# Fitting a nanobody to a bacterial cupin domain

This site posed a problem of mixed chemistry. Arginines and acidic side chains lay beside nonpolar ones and an accessible stretch of strand backbone, so a binder had to accommodate charge, shape and hydrogen bonding together. The target was a bacterial quercetin 2,3-dioxygenase C-terminal cupin domain-containing protein. All structures here were modeled, and every effect on binding should be read as a prediction.

Target sequence: MVPDREGIAPRYEQKTFPDADKRGRLRLVGSSDGRDGSVVIHQDVELFAAILNAGEQVTLPLSTGRKAWLQVVRGTVAMNGQELDVGDGAAIEGEPTLTATAKVDGTEILVFDLP

Starting nanobody: QVQLQESGGGLVQAGGSLRLSCAASERSRRSYPMGWFRQGPGKEREFAAAIIWFNGKTYYADSVKGRFTISRDNDKNTVYLQMNSLKPDDTAVYYCAAGAGYTNTGLSRESLYDYWGQGTQVTVSS

Co-folded model of the target and the binder:
Amino acid sequence: MVPDREGIAPRYEQKTFPDADKRGRLRLVGSSDGRDGSVVIHQDVELFAAILNAGEQVTLPLSTGRKAWLQVVRGTVAMNGQELDVGDGAAIEGEPTLTATAKVDGTEILVFDLP
Amino acid sequence: QVQLQESGGGLVQAGGSLRLSCAASERSRRSYPMGWFRQGPGKEREFAAAIIWFNGKTYYADSVKGRFTISRDNDKNTVYLQMNSLKPDDTAVYYCAAGAGYTNTGLSRESLYDYWGQGTQVTVSS
Repeated sequence: MVPDREGIAPRYEQKTFPDADKRGRLRLVGSSDGRDGSVVIHQDVELFAAILNAGEQVTLPLSTGRKAWLQVVRGTVAMNGQELDVGDGAAIEGEPTLTATAKVDGTEILVFDLP
Repeated sequence: QVQLQESGGGLVQAGGSLRLSCAASERSRRSYPMGWFRQGPGKEREFAAAIIWFNGKTYYADSVKGRFTISRDNDKNTVYLQMNSLKPDDTAVYYCAAGAGYTNTGLSRESLYDYWGQGTQVTVSS
């Protein structure tokens, strides 16, 4: 239920997503319908994971009325112009997109697409 | 399960044009990159073009820039590759591909594409 890391991250880890699947892109790892091999989450939430080297950029479009949370697992990322370090998280709502650019090699992020 | 079906291949004389189509079975795949790769006789598969569904941004290999145009039709779940000024070196099997992730960089890397069509043959005669 909780859209942060508590319930979703353990289920995500039960299903193997090799680093190669997450390199250079936001990979869908959890969803309400299990699409693209993602773990089924019984909430209206989508979970994405990415491993990015410096200069790599990802953009997640946000449907009207939805919001997002980005959690930095490793490294440093710029999210819509805001720099975030390991352990930081930030919310976005009312924006058409979340854009994240890695500042250092090996940056790892999780992104939650929330109602 | 996304299924991709290419069409529009065939035989054409050098200098001619062809338009390839790739129909996707599911709408959610169109939110991600879709692209075209090609494999000529005796060669490794190489990137030709890609498009990002949600914003329409396009990417091209240097070898096809100015001659090929990738586009999309949201209503038909279809991506097109318009190929103009064809050369014998463009002879290849052309594969449609789609990724299950969002990215703005590195679109030429095959590792970003999870679903692949069976390919359509393009043969350019001199």

Numbering runs sequentially along each chain, with no antibody scheme. The nanobody made most of its starting contacts through CDR3, and served as the first lead.

## Design 1: F54M/Y102M/N104S/T105H

In CDR2, Phe54 rested on the target's Thr59 and Pro61. In CDR3, Tyr102 met the target's Leu26, Phe48, Leu60 and Pro61, while Asn104 and Thr105 hydrogen-bonded to its Gln57. Predicted affinity decreased sharply. No reliable pose emerged, and with two aromatic rings and two polar contacts altered together, no single mutation could be blamed.

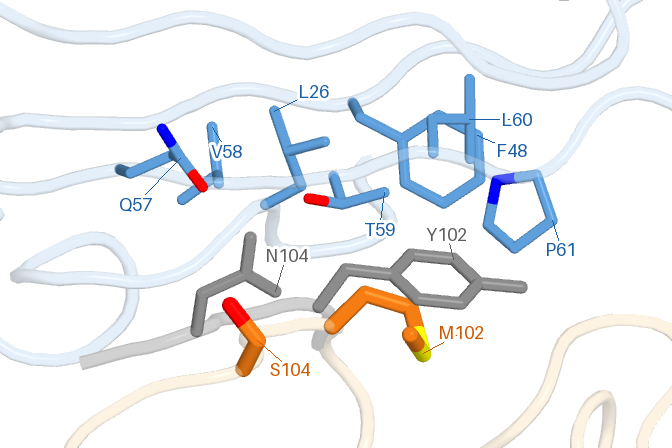
Y102M and N104S near the target's Leu26, Phe48 and Gln57 through Pro61, with old side chains gray, new ones orange and target residues blue. Throughout, dashed lines are the polar contacts of just the one model drawn; the text follows the consensus of the predictions, so the two can differ.

## Design 2: N104Q/G106N

Asn104 paired backbones with the target's Gln57 and also hydrogen-bonded to Gln57 and Thr59; Gly106 had no consistent partner. This design was expected to be a stronger binder and became the current lead. Gln104 kept the backbone pairing but lost the other bonds, while Asn106 bonded to the target's Glu56. An amide that can donate to that carboxylate may have helped, though the mutations were not separated.

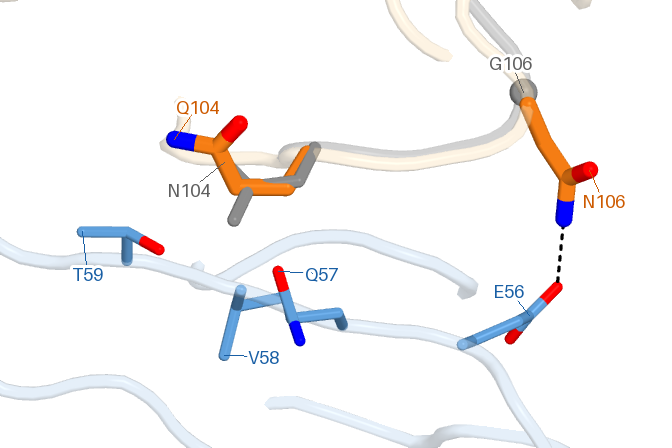
N104Q and G106N beside the target's Glu56 through Thr59.

## Design 3: A100G

Ala100 in CDR3 lay against the target's Asp36. Removing its methyl group was expected to enhance affinity, and the mutation was carried forward. Gly100 only grazed the target's Arg25, Leu26 and Arg27, and the nanobody's Tyr115 lost its bond to Asp36. The contacts did not explain the gain; perhaps glycine let the loop settle with less strain.

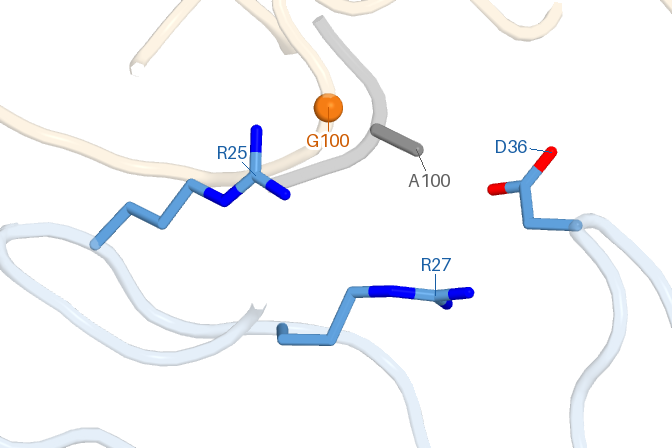
A100G among the target's Arg25, Arg27 and Asp36.

## Design 4: G100Y/G101D/Q104E/N106S

Both glycines skimmed the target's Arg25 and Leu26. Gln104 now bonded to its Thr59 as well as Gln57, and Asn106 to its Glu56. The variant was predicted to bind far worse, with no dependable placement. Crowding at the glycines or the added negative charge could have been responsible.

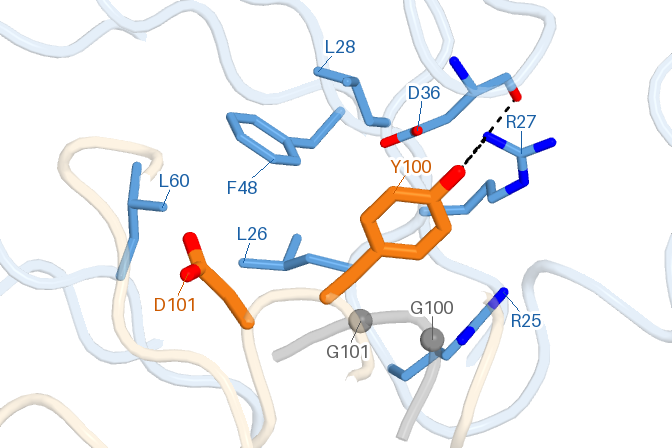
G100Y and G101D near the target's Arg25 through Leu28, Asp36, Phe48 and Leu60.

## Design 5: Q104N

Gln104, which engaged the target's Gln57 and Thr59, was shortened by one methylene. Predicted affinity was lower than the current lead's. Asn104 nevertheless kept those interactions, added a bond to Gln57 and touched Val58, so the contacts offered no explanation.

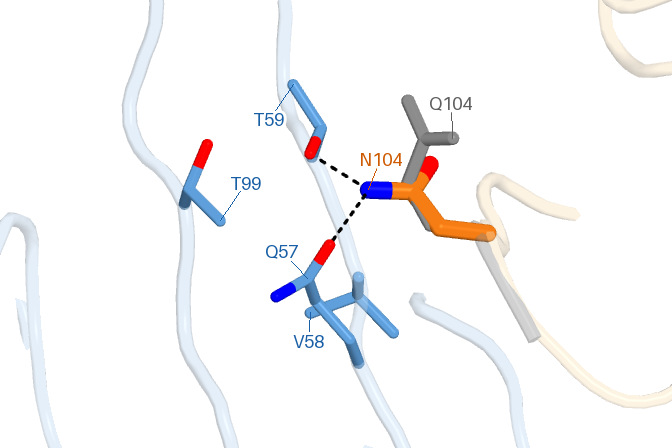
Q104N against the target's Gln57, Val58 and Thr59.

## Design 6: S28T/Q104N

The same shortening, beside the target's Gln57 and Thr59, was joined by a mutation at Ser28, a CDR1 residue with no lasting target contact. The pair was expected to reduce affinity greatly. Thr28 found no partner either, although the nanobody's Arg29 gained a salt bridge to the target's Glu46 and its Phe54 reached Thr97. The larger drop suggested an indirect cost of S28T in this setting.

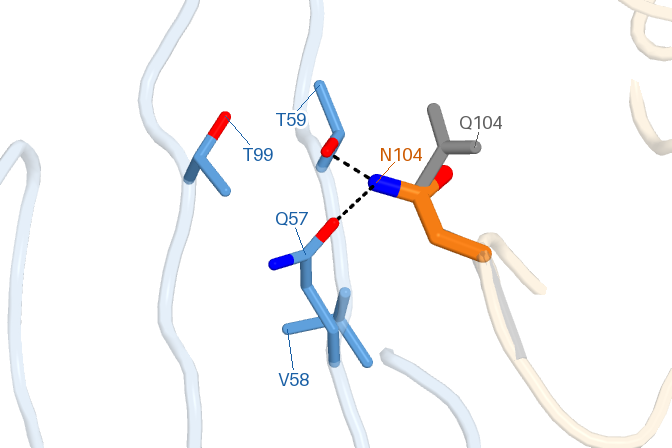
Q104N, modeled together with S28T, beside the target's Gln57 through Thr59.

## Design 7: Y102H

Tyr102 paired backbones with the target's Leu26 and nestled against Leu26, Phe48, Leu60 and Pro61. With histidine, the nanobody was predicted to bind worse. All those partners remained, so the smaller, more polar ring probably suited this nonpolar patch less well.

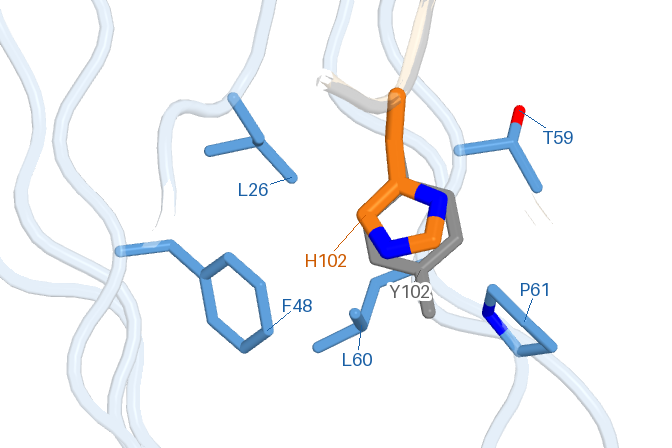
Y102H amid the target's Leu26, Phe48, Leu60 and Pro61.

## Design 8: L112E

Leu112 in CDR3 leaned on the target's Gly24 and Arg25, bonding to the arginine through its own backbone. Predicted affinity fell steeply, and the complex could not be modeled with confidence. Glutamate might seem a natural partner for arginine, but the nanobody's Asp114 already filled that role, and leucine's nonpolar contact likely mattered more.

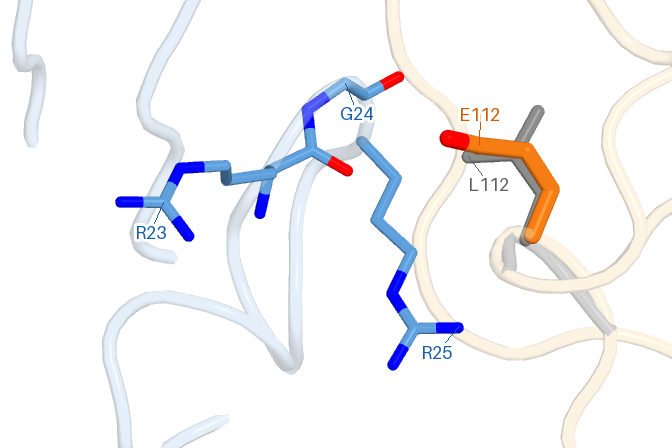
L112E, overlaid on the earlier design's pose, near the target's Arg23, Gly24 and Arg25.

## Design 9: S28T/F54Y/G99L/Q104N

Ser28 and Gly99 had no regular partners, Phe54 covered the target's Thr59 and Pro61, and Gln104 engaged its Gln57 and Thr59. Predicted affinity increased, making this the current lead.

Tyr54 extended to the target's Thr97, Leu99 lay against its Arg25, and Asn104 bonded to its Gln57 and Thr59. The nanobody's Arg30 gained a salt bridge to Glu46, contact with Phe48 and a bond to the Pro61 backbone, while its Thr103 let go of Gly24 and Arg25. Since S28T/Q104N alone had fared poorly, F54Y, G99L or both apparently made the difference, perhaps through broader packing.

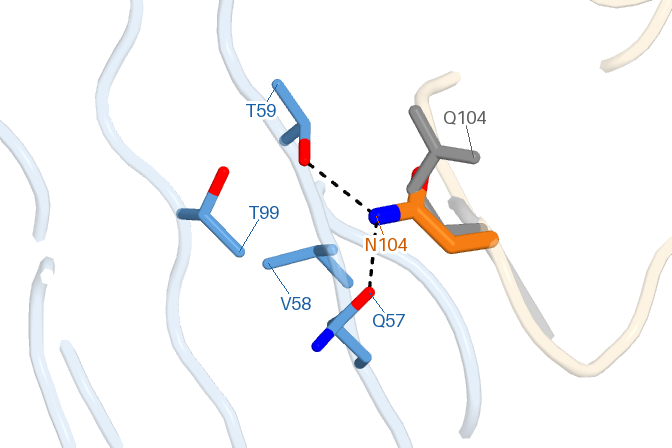
Q104N, one of this design's mutations, alongside the target's Gln57 through Thr59.

## Design 10: L99M/T103R/N104D/L112F

Leu99 and Leu112 both contacted the target's Arg25, Thr103 brushed its Gly24, Gln57 and Val58, and Asn104 bonded along its strand. The result was expected to be a much weaker binder and had no trustworthy pose. Reshaped packing on Arg25 and the loss of the amide donor at 104 were both plausible causes.

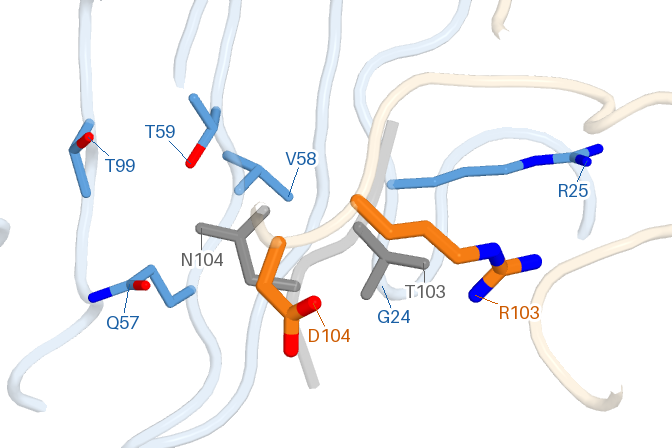
N104D and T103R near the target's Gly24, Arg25 and Gln57 through Thr59.

## Design 11: G100R/T105N/N106G/R109I

Gly100 now bonded to the target's Arg25 through its backbone. Thr105, Asn106 and Arg109 engaged the target's Glu56 by packing, hydrogen bonding and a salt bridge, respectively. Predicted affinity was far lower. All three Glu56 contacts vanished, Arg100 sat near the like-charged target Arg27, and the nanobody's Leu99 and Leu112 stopped packing against Arg25. Lost attraction and new repulsion probably compounded each other.

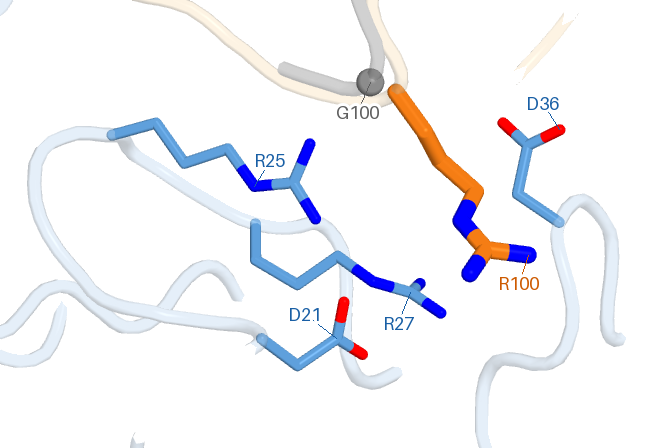
G100R near the target's Asp21, Arg25, Arg27 and Asp36.

## Design 12: L99R/Y102I

Leu99 touched the target's Arg25, and Tyr102 rested on its Leu60 and Pro61. These mutations were expected to reduce affinity severely, and no convincing complex formed. Placing arginine beside arginine, or trading a flat ring for a branched chain, may have been responsible.

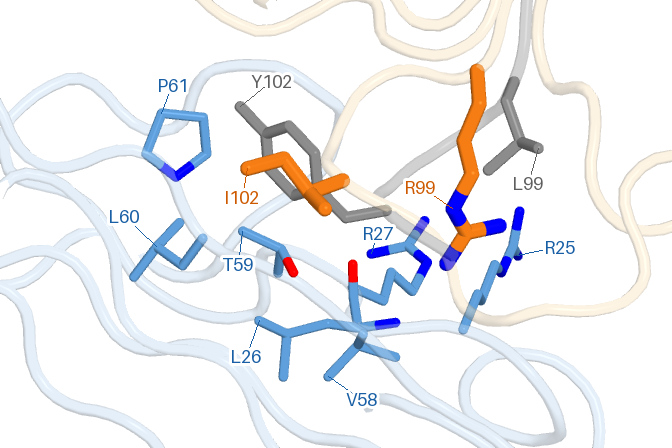
Y102I and L99R, overlaid on the earlier design's pose, near the target's Arg25 through Arg27 and Val58 through Pro61.

## Design 13: G100T/T105F

Gly100 bonded to the target's Arg25, while Thr105 contacted its Glu56 and bonded to the Gln57 backbone. The nanobody was predicted to bind much worse. Thr100 kept its bond and added contact with the target's Arg27 and Asp36; Phe105 reached the target's Gly24 but, lacking a hydroxyl, lost the Gln57 bond. The added bulk may have shifted the loop, since the nanobody's Leu99 left Arg25 and its Asn106 lost a bond to Gly24.

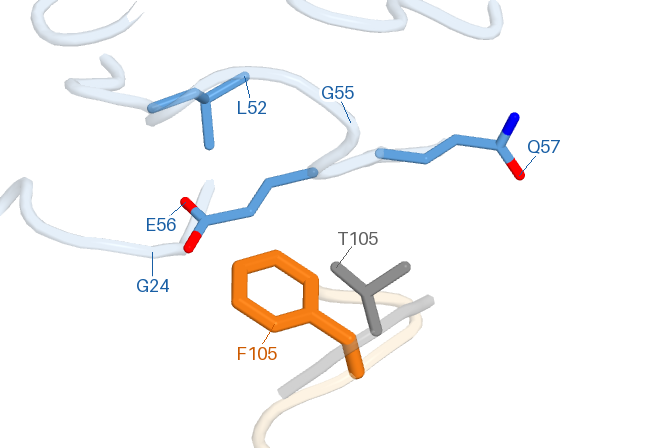
T105F beside the target's Gly24 and Gly55 through Gln57.

## Design 14: Y102N

Tyr102 combined backbone pairing to the target's Leu26 with packing against its Leu60 and Pro61. Predicted affinity decreased markedly. Asn102 retained only the pairing, and the nanobody's Leu99 and Gly100 released Arg25 as its Thr103 took up new contacts. Together with the milder histidine result, this suggested that the patch needed a large, mostly nonpolar ring.

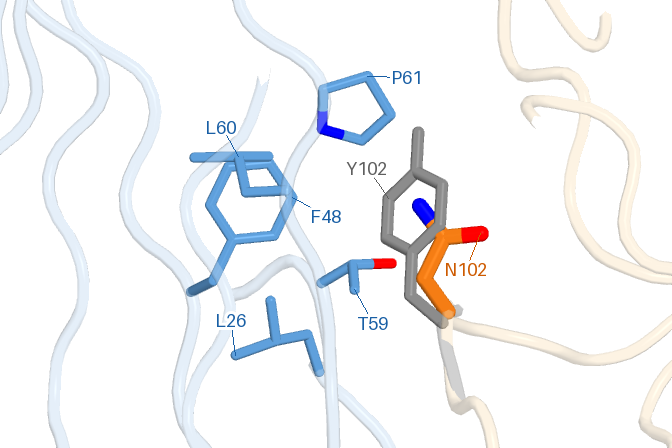
Y102N facing the target's Leu26, Phe48, Leu60 and Pro61.

## Design 15: G101S/N104S

Gly101 lightly touched the target's Leu26, and Asn104 bonded to its Gln57 and Thr59. This variant was expected to be a far weaker binder, and its pose was uncertain. Serine may have been too large at 101 or too short at 104.

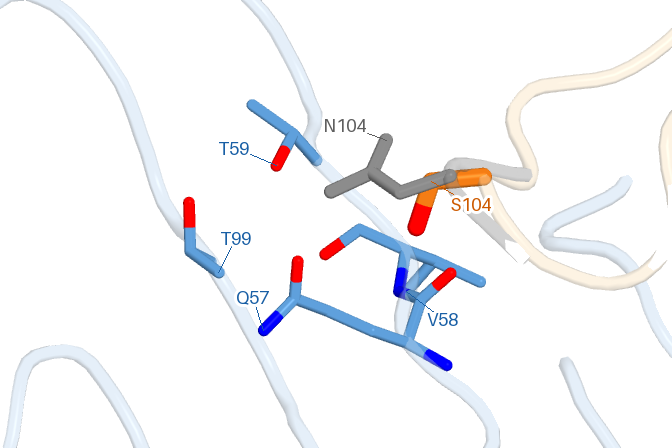
N104S, overlaid on the earlier design's pose, beside the target's Gln57 through Thr59.

## The resulting nanobody

Design 9 was the best overall, with a confidently modeled interface and far higher predicted affinity than the start. It carried S28T/F54Y/G99L/A100G/G106N, with position 104 back at asparagine.

Final sequence: QVQLQESGGGLVQAGGSLRLSCAASERTRRSYPMGWFRQGPGKEREFAAAIIWYNGKTYYADSVKGRFTISRDNDKNTVYLQMNSLKPDDTAVYYCAALGGYTNTNLSRESLYDYWGQGTQVTVSS

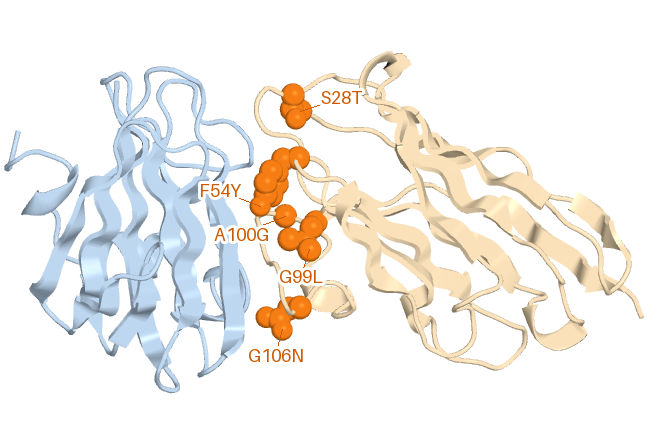
The whole final complex, with the target pale blue, the nanobody pale orange and side chains differing from the start as orange spheres.

## What this target wants

The predictions favored a CDR3 that paired backbones with the target's Leu26 and Gln57 through positions 102 and 104. Tyrosine at 102 covered the target's Leu60 and Pro61, with Tyr54 alongside. At 104, only neutral amides appeared in the leads; glutamine won the direct comparison, though asparagine served in the best design.

The target's Arg25 was best met by the nanobody's Leu99, Leu112 and Asp114, and its Glu56 by Thr105, Asn106 and Arg109. The nanobody's Arg30 added salt bridges to Glu46 and Asp113.

The models preferred glycine at 100 and argued against smaller polar residues at 102 and glutamate at 112. Less certainly, because these mutations came only in combinations, they disfavored side chains at 101, new arginines beside the target's Arg25 or Arg27, and stripping away the contacts to its Glu56.